Mutating a nanobody against a bacterial anti-sigma factor antagonist

The target is a bacterial anti-sigma factor antagonist: MFSMQLEPHGVVRLTGRLDASEADRAIDGLDAITGPVTLDCSNLEYISSAGLSVMLVTHRRLRAAGHALRLTNLQPRVRNVFTYAGLHRVLQIE

The starting nanobody, numbered sequentially along its chain: QVQLQESGGGLVQAGGSLRLSCAASGSILDSNLVGWYRQAPGKQREFVAISFQTISYEAGSVKGRFTISRDNAKNTVYLQMNSLEPEDTAVYYCNVFDSTNDYWGQGTQVTVSA

Co-folded model of the target and the binder:
Amino acid sequence: MFSMQLEPHGVVRLTGRLDASEADRAIDGLDAITGPVTLDCSNLEYISSAGLSVMLVTHRRLRAAGHALRLTNLQPRVRNVFTYAGLHRVLQIE
Amino acid sequence: QVQLQESGGGLVQAGGSLRLSCAASGSILDSNLVGWYRQAPGKQREFVAISFQTISYEAGSVKGRFTISRDNAKNTVYLQMNSLEPEDTAVYYCNVFDSTNDYWGQGTQVTVSA
Repeated sequence: MFSMQLEPHGVVRLTGRLDASEADRAIDGLDAITGPVTLDCSNLEYISSAGLSVMLVTHRRLRAAGHALRLTNLQPRVRNVFTYAGLHRVLQIE
Repeated sequence: QVQLQESGGGLVQAGGSLRLSCAASGSILDSNLVGWYRQAPGKQREFVAISFQTISYEAGSVKGRFTISRDNAKNTVYLQMNSLEPEDTAVYYCNVFDSTNDYWGQGTQVTVSA
């Protein structure tokens, strides 16, 4: 399953599996945040191509508003998915 | 500097189809983030579709009806719109993002009559 928990200072903790069944809801949930967003991915165990699209869509929306999207604490296996897809060249991944 | 020009908009009956094109100046599409957005009168610009390399995604409201595609040799991105509904009426904008800059076209009007 997948969940997002909003924490103070624009931090959103991602937990579980972000796939096609969750992507639209994840976009909508992140869209509610009008300031900079930091995604804490320490509990993100899986991401599909649709999940990568959530990050791209959110990145573009935030950048258009002058805000950063940062991804932190990616597990190695999930980080490799981002790297193979080339998203390290577009997203702020720490 | 990148320039984007949308075309293919127009008036169409509900249930119809249109194909929007966005021609980019320069050879920039294959390594950059490209997308389609739309803005209806009195509403905020909303996400329609996005493509990056082999990744593509269409918003839930248009999923199954709209498809983003691109032809890197022609430096052109497309939005195929099927089963159009009056709620799809909007100005449609092409967007390209490189790692530094946003580029937007001037938009093309799509009007769907009942």

None of these binders has been made or tested, and all structures and binding effects are predictions.

What does I50L+I55A, in CDR2, do to the starting design? It is predicted to bind far worse, with no reliable pose. The binder's Ile50 packs against target Leu56 and Val57, and its Ile55 against target Leu52 and Ser53. Leucine shifts a branch and alanine removes three carbons, so either could spoil the fit to this helix. The starting design remains the parent, the best so far, on which the next mutations are made.

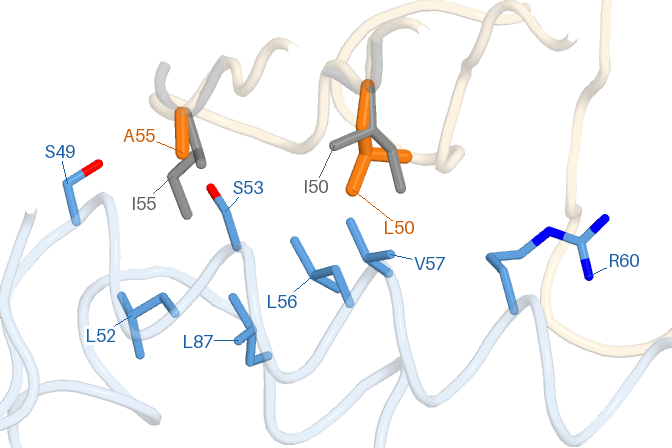
I50L+I55A is laid onto the parent's pose near target Leu52, Ser53, Leu56 and Val57, with old side chains gray, new ones orange and target residues blue. Here and below, any dashes link polar atoms that lie close in one sampled model; the discussion ignores those that don't recur across predictions.

How does S99E+D102E, in CDR3, fare? This design is predicted to bind worse and is dropped. Glu102 keeps the aspartate's salt bridge to target Arg60, and binder residues 98 and 99 gain backbone hydrogen bonds to target Arg63. Elsewhere, the binder's Lys63 loses its salt bridge to target Asp24. Extra negative charge near arginines is apparently not enough.

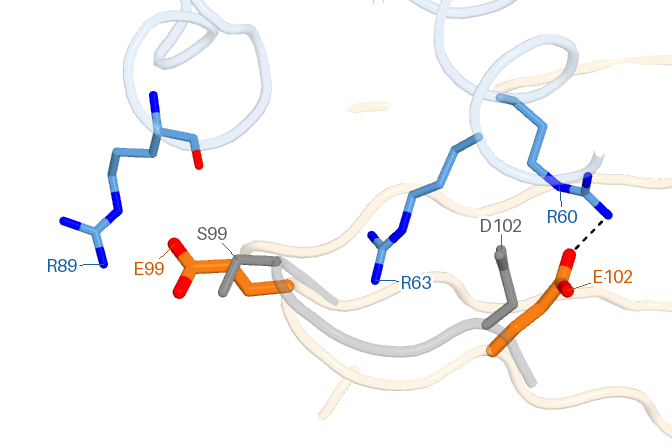
S99E+D102E is shown with target Arg60, Arg63 and Arg89.

What follows from F52G+I55L in CDR2? Predicted binding is far worse, the complex is uncertain, and the parent stays. The binder's Phe52 lies against target Leu56, Gly86, Leu87 and Val90. Glycine has no side chain to cover that nonpolar patch, a likely cause, though Leu55 may contribute.

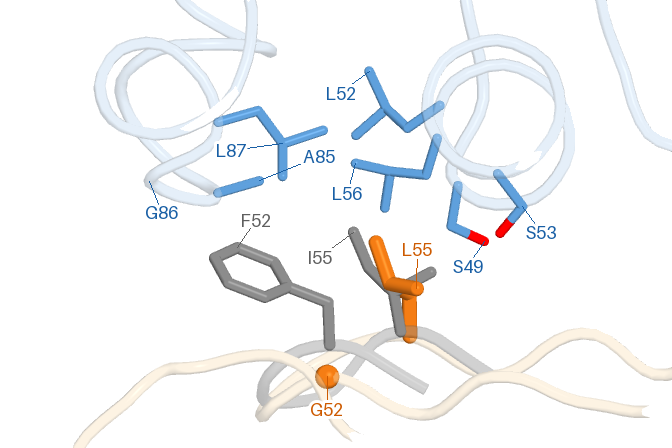
F52G+I55L is shown with target Leu52, Leu56, Gly86 and Leu87.

What about I50S+S99K, spanning CDR2 and CDR3? The pair is predicted to bind far worse and is discarded without a dependable pose. Serine puts a small polar group where isoleucine covers target Leu56 and Val57. Lysine brings positive charge to a position that grazes target Arg63 and Arg89. Both are plausible liabilities.

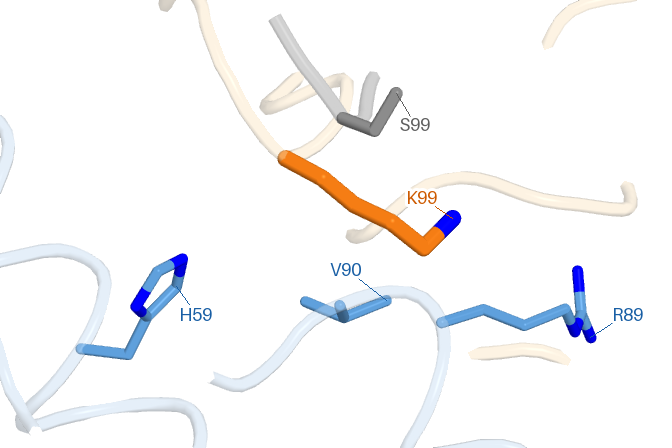
S99K is laid onto the parent's pose near target His59, Arg89 and Val90.

How does Q53I+Y57W, in CDR2, compare? It is predicted to bind better and becomes the parent. Trp57 keeps tyrosine's packing on target Ala23, Ile27, Ala50 and Ser53, although the hydrogen bonds and salt bridge to target Asp24 disappear. Ile53 only brushes target Ala85, Gly86 and Arg89. The benefit may lie elsewhere, as the binder's Ser31, Phe97 and Asp102 gain contacts with target Arg89, His59 and Arg63, respectively.

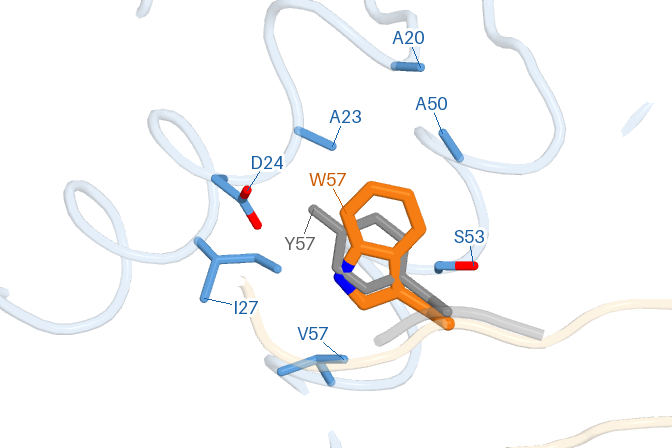
Y57W is shown with target Ala23, Asp24, Ile27, Ala50 and Ser53.

Where does I50F+W57N lead? The design is predicted to bind far worse, finds no convincing pose and is set aside. Phenylalanine may crowd target Leu56 and Val57, while asparagine is probably too small and polar to replace the ring against target Ala23 and Ile27.

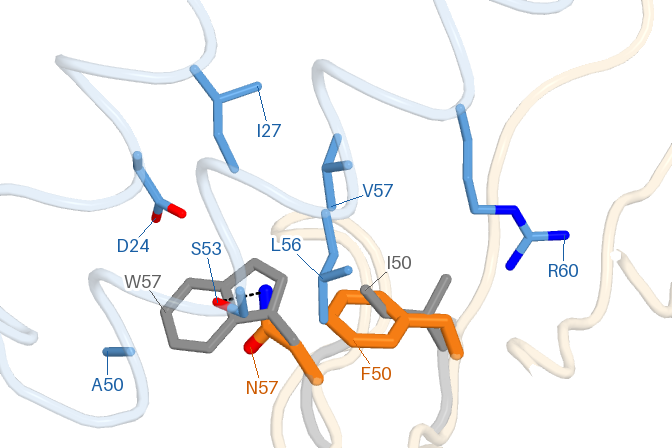
I50F+W57N is shown with target Ile27, Ala50, Leu56 and Val57.

What is the effect of S31N+D102E, in CDR1 and CDR3? Predicted binding is far worse, so the parent is kept. Asn31 packs on target Arg89 but loses the backbone hydrogen bond to it. Glu102 pairs only with target Arg60, whereas aspartate also engages Arg63. The binder's Phe97 leaves target His59, and new contacts from its Tyr37 and Trp104 to target Arg60 do not compensate. Both designs with Glu102 fall behind, suggesting that the acid's length matters.

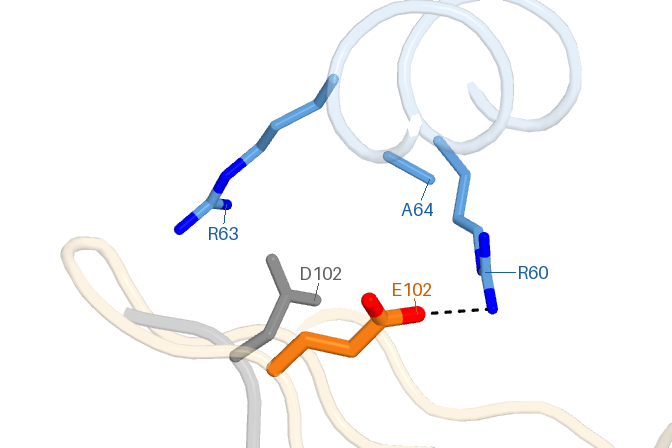
D102E is shown with target Arg60, Arg63 and Ala64.

What happens with F52W+N95G, in CDR2 and CDR3? This design is predicted to bind far worse, cannot be placed reliably and is dropped. Tryptophan may be too large for the patch around target Leu56 and Leu87, and glycine removes the amide with which the binder's Asn95 hydrogen-bonds to target Arg60.

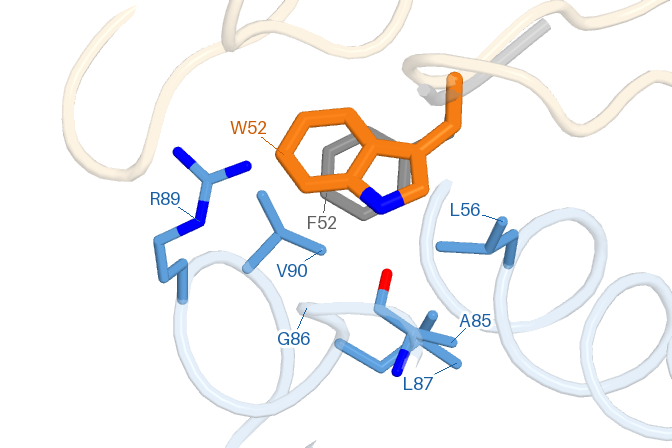
F52W is laid onto the parent's pose near target Leu56, Gly86, Leu87 and Val90.

And S56G+W57F, at neighboring CDR2 positions? It is predicted to bind about as well as the parent, which is retained. Phe57 covers the same target residues as tryptophan, so a single ring seems sufficient. Gly56 gives up only a glancing contact with target Ser53, which the binder's Ile50 now packs against. Polar contacts with target Arg63 are reshuffled, and the hydrogen bond to target Arg89 is lost.

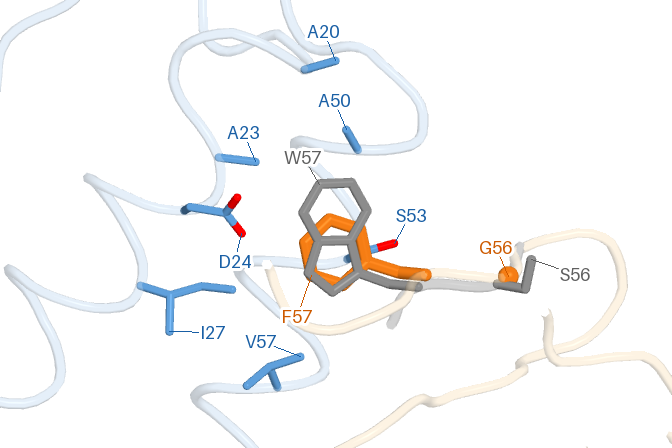
S56G+W57F is shown with target Ala23, Ile27, Ala50 and Ser53.

What does W57Y+S99G do? The design is predicted to bind better and takes over as parent. Tyr57 gives up packing on target Ala50 but restores the hydrogen bonds to target Asp24, and the binder's Lys63 regains its salt bridge there. Gly99, like serine, merely skims target Arg89 and Val90. Any benefit from it might reflect backbone freedom in CDR3.

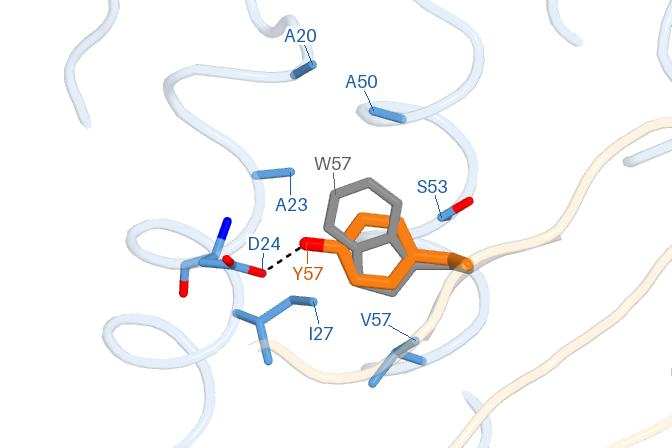
W57Y is shown with target Ala23, Asp24, Ile27 and Ser53.

How does I53V+G99S turn out? It is predicted to bind worse and is not kept. The shorter Val53 loses a light touch on target Gly86, Ser99 sits near target Arg63 and Arg89, and the binder's Phe97 no longer packs on target Val90. These peripheral positions may act by positioning their neighbors.

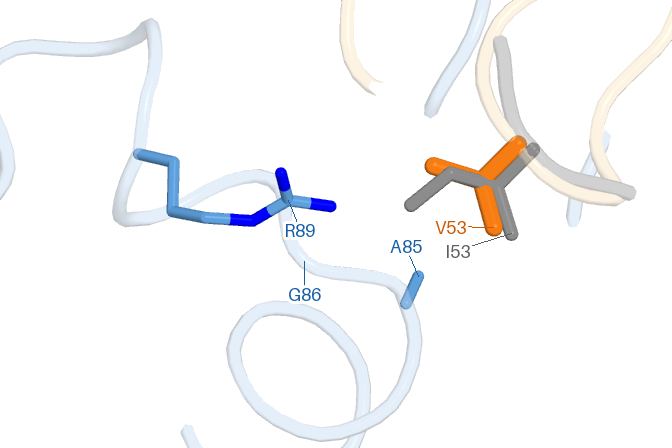
I53V is shown with target Ala85, Gly86 and Arg89.

What comes of Y57F+F97Y, which removes a hydroxyl from CDR2 and adds one to CDR3? Predicted binding is better, and this becomes the parent. Tyr97 keeps the ring's packing on target His59, Arg60, Arg63 and Val90 and adds a hydrogen bond to His59. Phe57 regains target Ala50, while the polar links to target Asp24 are lost. Those links appear dispensable, perhaps because water can satisfy the aspartate as well.

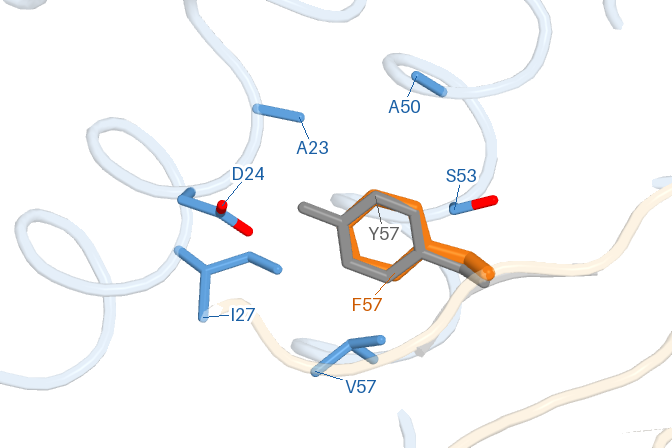
Y57F is shown with target Ala23, Asp24, Ile27, Ala50 and Ser53.

What about Y97R+N101F, both in CDR3? The pair is predicted to bind far worse, with no trustworthy pose, and is rejected. Arg97 replaces a well-packed ring with a positive charge beside target Arg60 and Arg63, which probably repel it. Phe101 adds bulk at a position that only grazes target Arg63, and its effect is unclear.

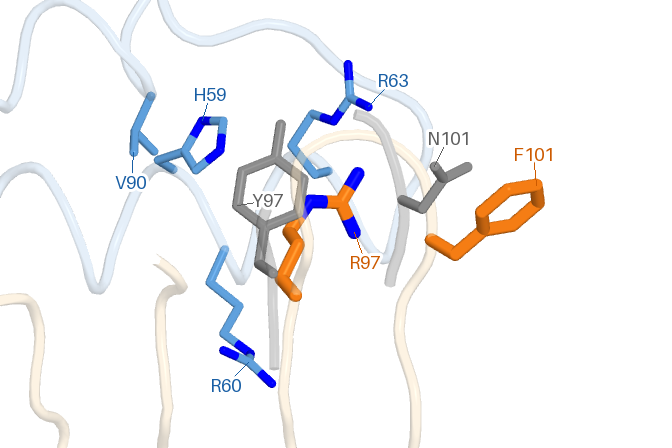
Y97R+N101F is shown with target His59, Arg60, Arg63 and Val90.

What does S31G+F57G, placing glycine in CDR1 and CDR2, change? The design is predicted to bind worse, and the parent stands. Gly31 keeps the backbone hydrogen bond to target Arg89 but loses serine's second one. Gly57 abandons target Ala23, Ile27 and Ala50. The binder seems to shift, gaining contacts through its Leu33 and Tyr37 while losing CDR3 hydrogen bonds to target His59 and Arg63.

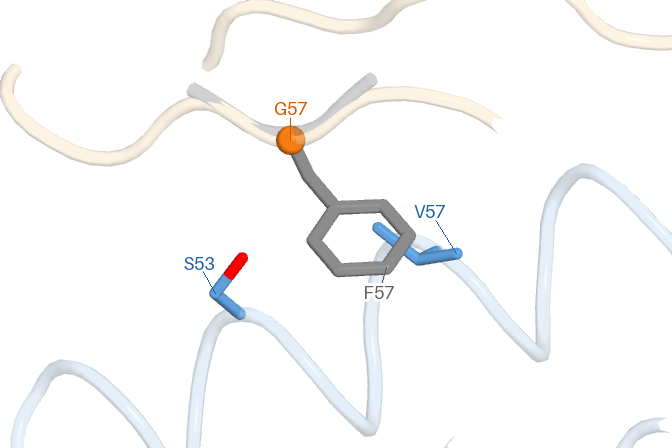
F57G is shown near target Ser53 and Val57, with the parent laid onto the new pose.

How does I53R+G99D compare? It is predicted to bind far worse and is discarded. Arg53 hydrogen-bonds to the backbone of target Ala85 but comes close to the like charge of target Arg89. Asp99 forms no salt bridge. The binder's Tyr97 gains a hydrogen bond to target Arg63 but leaves target Val90, and its Asp102 loses target Arg63. Repulsion and lost packing plausibly outweigh the new bonds.

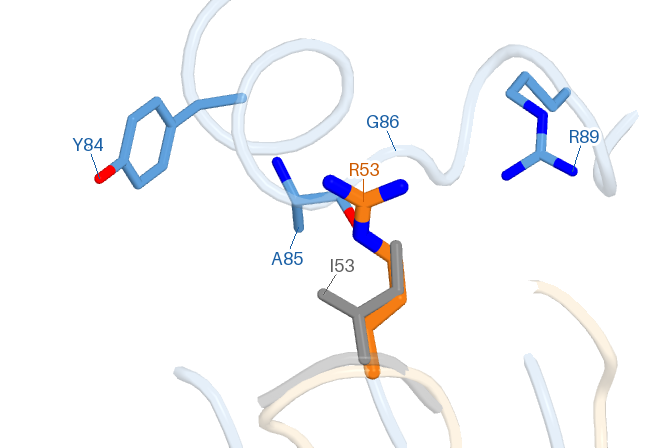
I53R is shown with target Ala85, Gly86 and Arg89.

Where does L33W+F57V, in CDR1 and CDR2, leave the binder? Predicted binding is far worse and the pose uncertain, so neither mutation is kept. Valine probably cannot span the ring's site, but even glycine there allowed a pose. That casts suspicion on Trp33, which may be too bulky where leucine meets target Leu56 and Arg60.

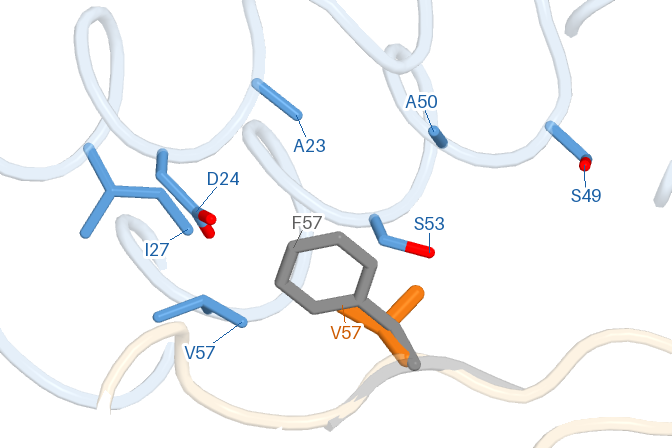
F57V is laid onto the parent's pose near target Ala23, Ile27, Ala50 and Ser53.

What is the effect of Y97W+T100I in CDR3? This design is predicted to bind far worse and is dropped. Trp97 still hydrogen-bonds to target His59 but no longer packs on it or on target Val90. Backbone hydrogen bonds from binder position 100 to target Arg63 and from position 31 to target Arg89 also vanish, suggesting that the loops sit differently.

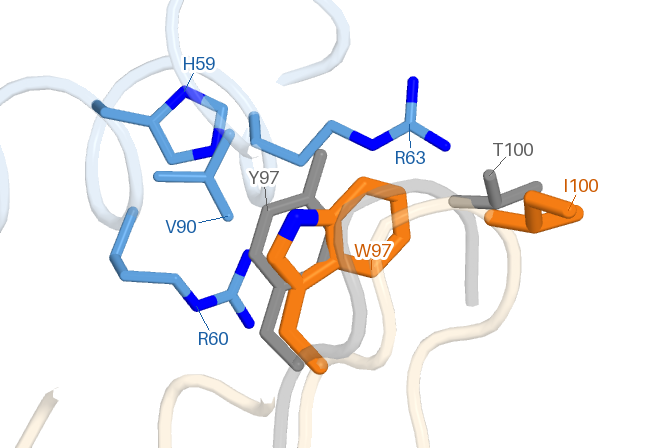
Y97W+T100I is shown with target His59, Arg60, Arg63 and Val90.

What happens with I53L+D102W? It is predicted to bind far worse, lacks a credible pose and leaves the parent in place. Tryptophan cannot make aspartate's salt bridges to target Arg60 and Arg63. That loss seems a likelier cause than exchanging isoleucine for leucine at the edge of the interface.

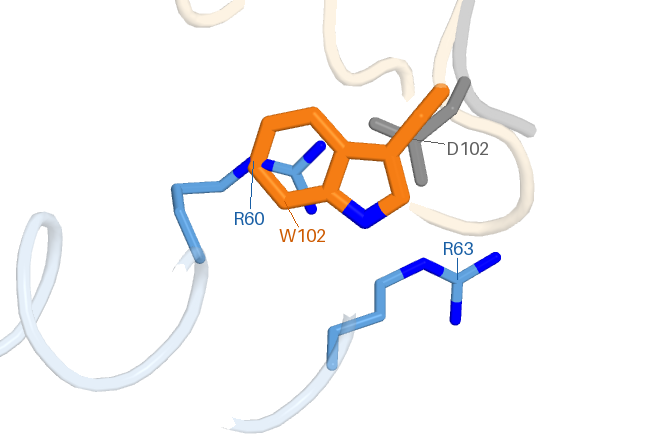
D102W is laid onto the parent's pose near target Arg60 and Arg63.

The best design carries Q53I+Y57F+F97Y+S99G and is predicted to bind far better than the start, with a confidently modelled interface: QVQLQESGGGLVQAGGSLRLSCAASGSILDSNLVGWYRQAPGKQREFVAISFITISFEAGSVKGRFTISRDNAKNTVYLQMNSLEPEDTAVYYCNVYDGTNDYWGQGTQVTVSA

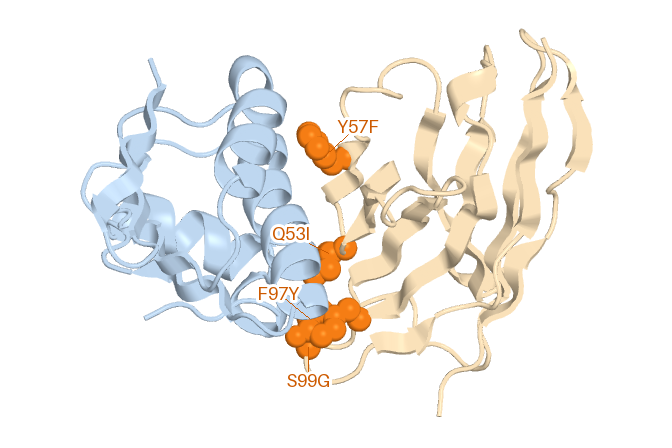
The final complex shows the target in pale blue, the binder in pale orange and the side chains that differ from the start as orange spheres.

What, then, does this target want? Because mutations came in pairs, each preference is an inference. The predictions favor closely fitted nonpolar side chains over the target's Leu52, Leu56, Val57, Leu87 and Val90, supplied by the binder's Leu33, Phe47, Ile50, Phe52 and Ile55. They also favor an aromatic ring at binder position 57 against target Ala23, Ile27, Ala50 and Ser53, with bonds to target Asp24 optional.

Around the target's His59, Arg60, Arg63 and Arg89, the favored binder has Tyr97 for packing and a hydrogen bond, the short acid Asp102 for two salt bridges, and hydrogen bonds from Ser31, Asn95 and the Thr100 backbone. Ile53 and Gly99 suit the binder's rim. The predictions argue against resizing the nonpolar core residues, removing the ring at binder position 57, placing positive charge near the target's arginines, and adding acids that find no salt-bridge partner.